# Mutations in a minibinder against a tail fiber protein

The target is a tail fiber protein, or possibly one domain of it: MGRSISSPTESRATVAVNSAHQAASGEILLLDTSAGSEFTVTLPLNPRPGDRLNFIDAAGTAGTTKVIVARNGQKIANIEDDLDIDIKNTSLELYYTGTSYGWSILSN

The starting design is a 70-residue minibinder: GESLLEMLLRKIREASKGESDFSPYEALNIYKKMIKEGLLPSPELLERLAEAIKNMPQGENVIDYIKKNQ

The target site combines hydrophobic strand residues (L83, L92, I105) with loops carrying exposed isoleucines (I76, I79, I87) and aspartates (D81, D82, D86). The binder faces it mainly with helix 2, along with helix 4 and two loops. All structures and outcomes are computed, not measured, with each verdict on binding drawn from a predicted interface. All mutations are in the binder, and each round starts from the best design so far.

## Round 1: S23→T, Y25→T and E26→V

The binder's loop residue S23 lies against target I105, L106 and S107, hydrogen bonding to S107. In helix 2, Y25 rests on target I87, T90 and L92, and E26 on A77. The triple mutant ranks far worse and has no reliable pose. Losing the large ring at position 25 could be responsible, but the three effects cannot be separated.

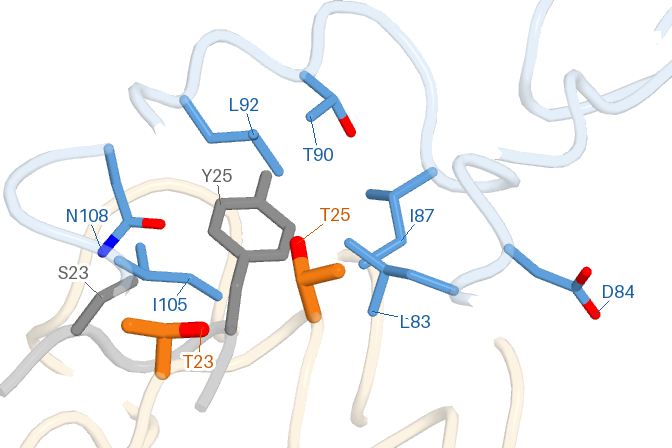
Y25→T and S23→T near target I87, T90, L92 and I105, with old side chains gray, new ones orange and target residues blue. Here and below, any dashes link polar atoms that lie close in one sampled model; the description keeps to bonds found in a majority of the models.

## Round 2: Y25→N

Here only Y25 changes, giving up the ring that covers target I87, T90 and L92. The predicted effect is strongly negative, and the binder cannot be placed with confidence. A short, polar asparagine is probably a poor cover for this largely hydrophobic patch.

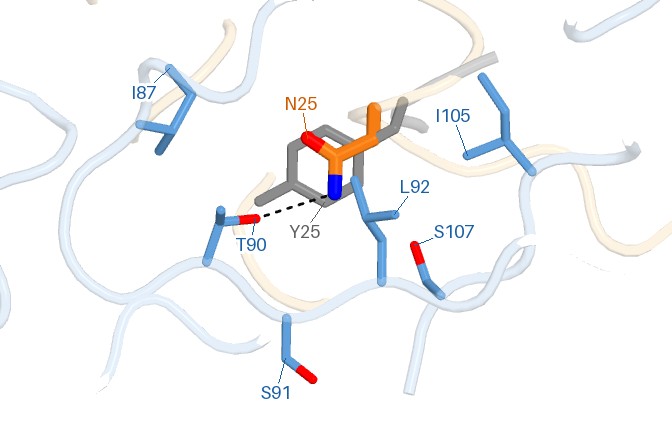
Y25→N with target I87, T90 and L92.

## Round 3: K33→R

K33, in helix 2, lies against target I79 and forms a salt bridge with D81. Arginine is predicted to be harmless but no better, and is not kept. R33 still touches I79 but lacks the salt bridge, suggesting that this particular ion pair is dispensable.

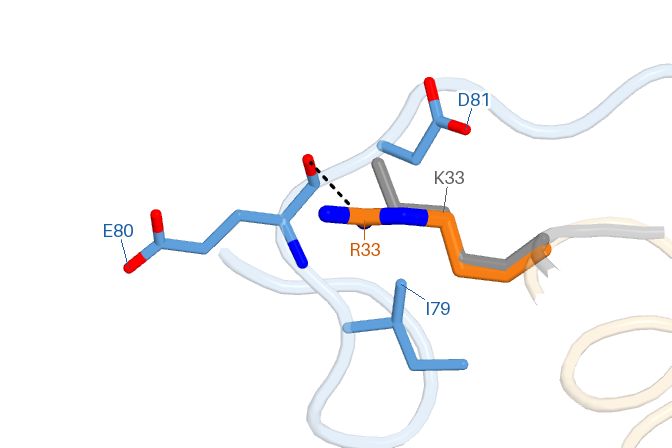
K33→R beside target I79, E80 and D81.

## Round 4: P24→K, K36→Y and Q58→H

In helix 2, P24 grazes target S107 and K36 pairs with D81. The loop residue Q58 touches target S91 and hydrogen bonds to its backbone. This variant comes out far behind in the prediction, with no dependable pose. Tyrosine cannot replace the salt bridge to D81, although the other two mutations may also contribute.

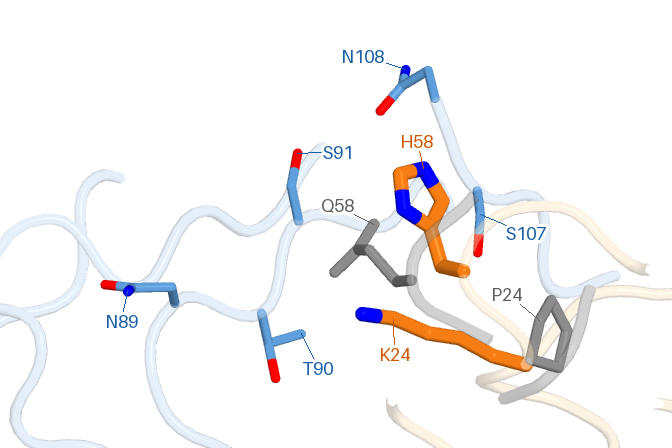
Q58→H and P24→K near target N89, S91 and S107, with the variant laid onto the earlier pose.

## Round 5: K32→H

K32, in helix 2, forms a salt bridge with target D86 and a hydrogen bond to the backbone of D84. With histidine, predicted affinity is much lower and the placement is uncertain. Histidine is shorter and mostly uncharged at neutral pH, so it probably cannot maintain these two interactions.

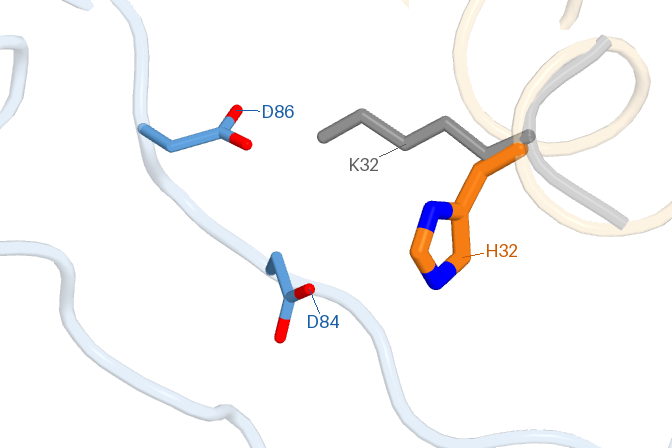
K32→H beside target D84 and D86, superimposed on the earlier pose.

## Round 6: L4→N, K36→S and V62→S

L4 in helix 1 and V62 in helix 4 only brush target I79 and I87, respectively, while K36 pairs with D81. Together the mutations are predicted to be very harmful, and no clear binding arrangement emerges. The salt bridge is no longer possible, and replacing two hydrophobic residues with polar ones might also loosen the binder's fold.

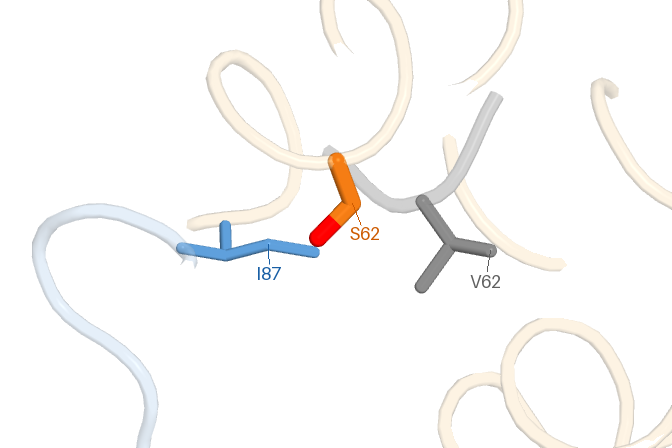
V62→S near target I87, with the variant placed on the earlier pose.

## Round 7: K36→E

This mutation reverses the charge of K36, a salt-bridge partner of target D81. The variant ranks worse. E36 sits close to the likewise negative D81, and binder S23 loses contact with target I105. Repulsion in place of attraction is the likely cause.

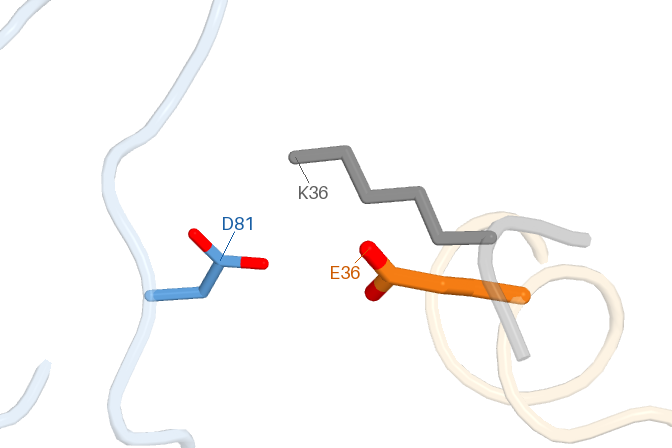
K36→E next to target D81.

## Round 8: N61→D

N61, in helix 4, makes only glancing contact with target I87 and K88. Aspartate leaves predicted affinity about the same and is not carried forward. D61 rests on I87 without forming a salt bridge to K88, while binder Q58 loses its contacts with target S91. The added charge appears to gain little here.

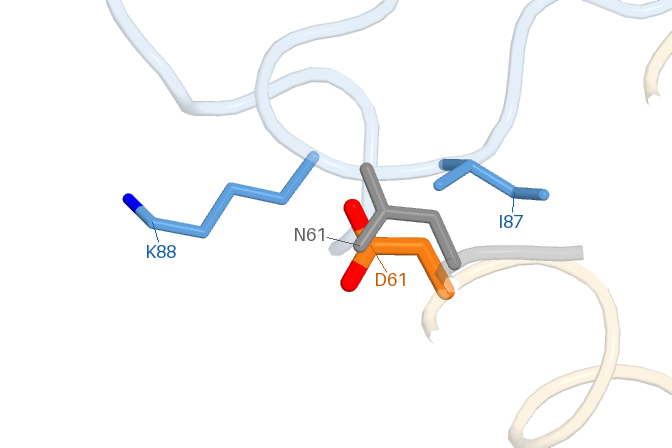
N61→D with target I87 and K88.

## Round 9: P24→Q, E26→P and K36→S

All three positions belong to helix 2, where P24 skims target S107, E26 touches A77 and K36 pairs with D81. The combination ranks far worse and yields no trustworthy pose. A proline at position 26 may distort the helix, and serine removes the charge facing D81, but neither is tested alone.

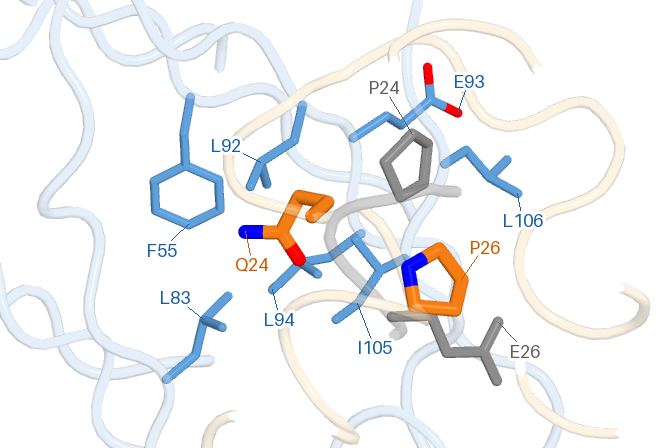
E26→P and P24→Q near target L92, I105 and L106, overlaid on the earlier pose.

## Round 10: S23→L, K33→R and P57→M

S23 contacts target I105 through S107, K33 meets I79 and D81, and the loop residue P57 lies just within reach of S107. The predicted effect is strongly negative, leaving the pose unresolved. Because K33→R is harmless alone, suspicion falls on the loop mutations. Leucine cannot make the serine's side-chain hydrogen bond, and removing proline may loosen its loop.

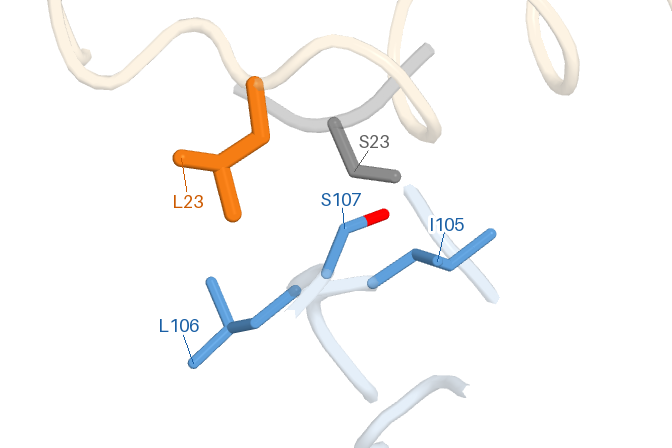
S23→L beside target I105, L106 and S107, with the variant set on the earlier pose.

## Round 11: L4→I

L4 sits at the edge of the interface, in faint contact with target I79. The isoleucine variant ranks about the same, so the starting design remains the best design so far. I4 lies more fully against I79, and binder K32 gains a salt bridge to target D84, but binder S23 loses I105 and L106. These and other small shifts may offset one another.

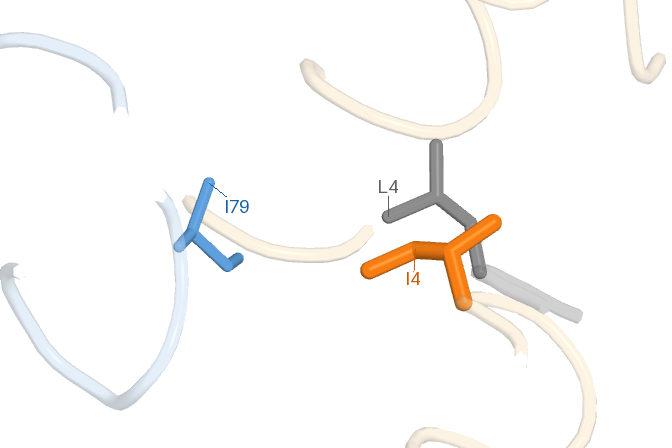
L4→I next to target I79.

## Round 12: K32→T

Threonine replaces the lysine that engages target D86 and the backbone of D84. The variant falls far behind in the prediction, without a credible pose. Both histidine and threonine are shorter than lysine and lack its firm positive charge, suggesting that position 32 needs reach, charge or both.

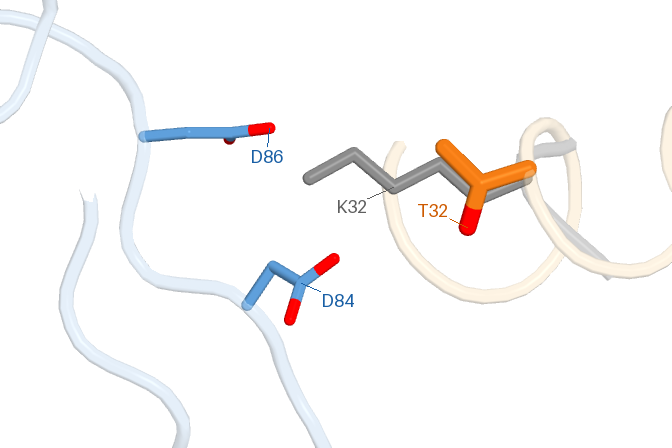
K32→T near target D84 and D86, superimposed on the earlier pose.

## Round 13: N29→K

N29, in the middle of helix 2, touches target I105 and hydrogen bonds to the backbone of I76. Lysine is predicted to be helpful, and this variant becomes the best design so far.

K29 lies along target I76 and I79 and hydrogen bonds to the backbone of D81 and D82. Binder L4 and M7 now contact target I79 and N78, respectively, and binder E26 bonds to the backbone of I105, while Q58 loses its hold on S91. The longer side chain probably helps by covering the isoleucines, with its amine reaching the acidic loop.

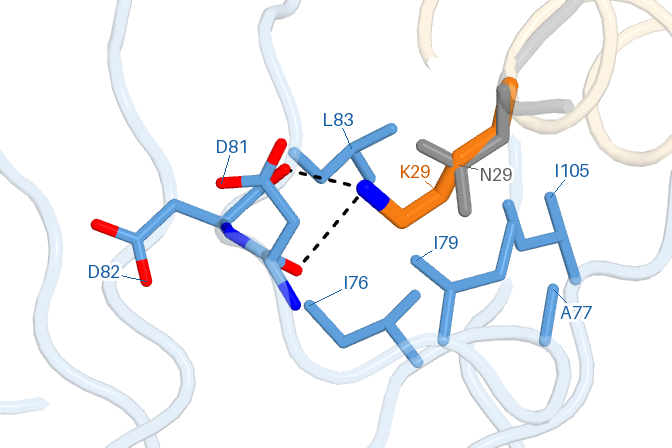
N29→K among target I76, I79, D81, D82 and I105.

## Round 14: L4→M, K33→E and K36→R

In the K29 design, L4 and K33 both rest on target I79, and K36 pairs with D81. Predicted affinity is much lower for the triple mutant, which has no well-defined pose. Glutamate at position 33 adds negative charge near target E80 and D81, a plausible cause, though the other mutations cannot be excluded.

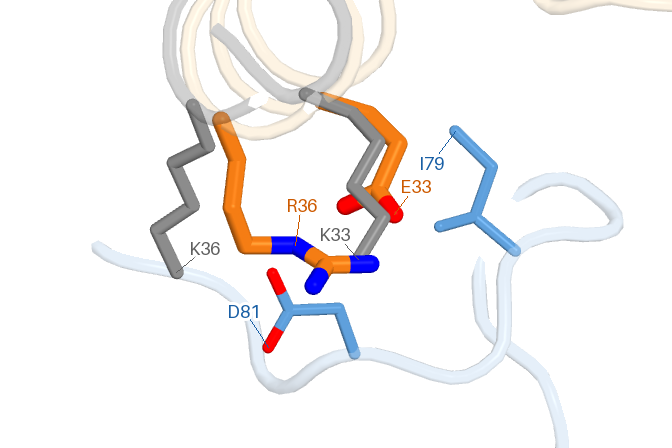
K33→E and K36→R near target I79 and D81, overlaid on the earlier pose.

## Round 15: Q58→N

In the same design, the loop residue Q58 only grazes target N89 and S91. Asparagine comes out ahead in the prediction and is kept alongside K29. N58 hydrogen bonds to target S107, binder Y65 regains a hydrogen bond to D86, and binder K33 settles against D81. The shorter amide may let this edge of the binder sit more closely.

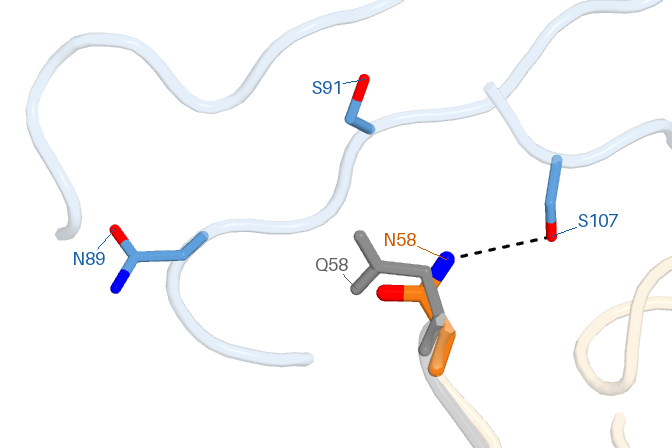
Q58→N with target N89, S91 and S107.

## Round 16: Y25→M

Y25 now covers target T90 and L92. Replacing it with methionine is predicted to be very harmful. The binder adopts a different pose, in which M25 meets target I76, I79 and L83. Hydrophobic character at position 25 thus appears insufficient to hold the earlier arrangement in this sequence.

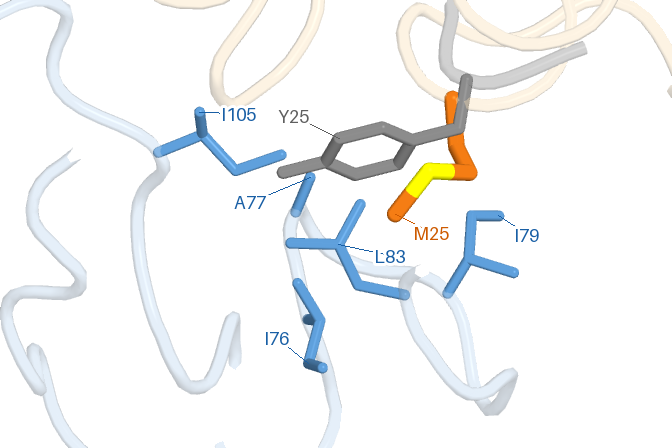
Y25→M near target I76, I79 and L83, with the old binder laid onto the new pose.

## Round 17: Y25→M, K29→L and P41→I

Y25 rests on target T90 and L92, while K29 touches I76, I79 and I105 and bonds to the backbone of D81 and D82. P41 lies in a loop with no consistent target contact. The combination ranks better, and all three mutations are kept.

M25 now occupies the patch formed by target I87, T90 and L92. L29 gives up the hydrogen bonds and nestles against I76, I79 and L83. Binder L28 gains contact with target I87 and binder K32 a salt bridge to D84, while binder S23 leaves I105 and L106.

L29 takes the same three partners that M25 found in round 16, so it may anchor that patch and leave methionine at the tyrosine's site. I41 still has no consistent contact, but an indirect role remains possible, and no single mutation can be credited.

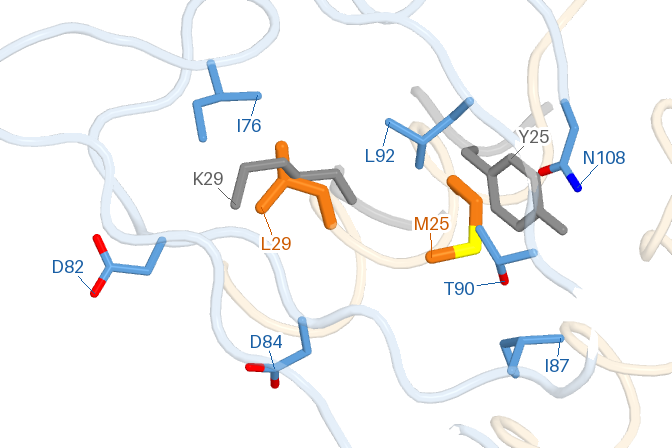
K29→L and Y25→M with target I76, D82, D84, I87, T90 and L92.

## The resulting design

The best design overall comes from round 17: GESLLEMLLRKIREASKGESDFSPMEALLIYKKMIKEGLLISPELLERLAEAIKNMPNGENVIDYIKKNQ

It differs from the start by Y25→M, N29→L, P41→I and Q58→N. It ranks far better than the starting design, and its interface is predicted with confidence.

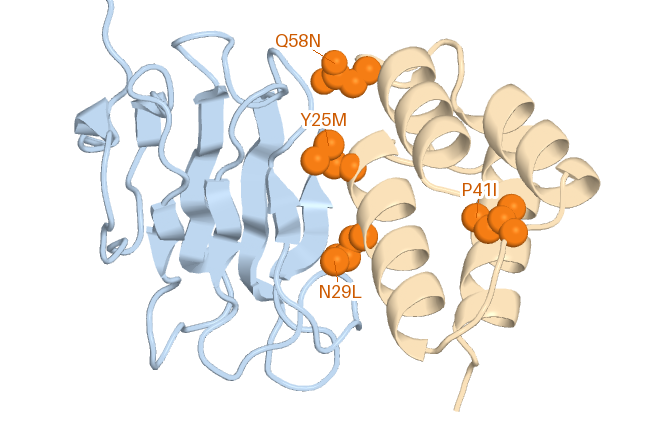
The final complex, with the target pale blue, the binder pale orange and the changed side chains as orange spheres.

## What the target wants from a binder

The predictions favor a helix that covers two hydrophobic patches. Target I76, I79 and L83 suit a long or bulky aliphatic group at binder position 29, with L4, M7, I30 and K33 also surrounding I79. Target I87, T90 and L92 call for a large, mostly nonpolar residue at position 25: tyrosine, or methionine when accompanied by L29 and I41. Binder L28, N61, V62 and Y65 enclose I87 further. Asparagine is favored over glutamine at position 58, although it ends up against I87 without its bond to S107.

The predictions also favor positive charges opposite the target's aspartates, with binder K32 facing D84 and D86 and binder K36 facing D81. Arginine at 33, isoleucine at 4 and aspartate at 61 are each tolerated in the starting design. The predictions argue against a small polar residue at 25, a shorter uncharged one at 32 and an acidic one at 36. Because methionine at 25 fares so differently depending on the accompanying mutations, positions 25 and 29 are best evaluated together.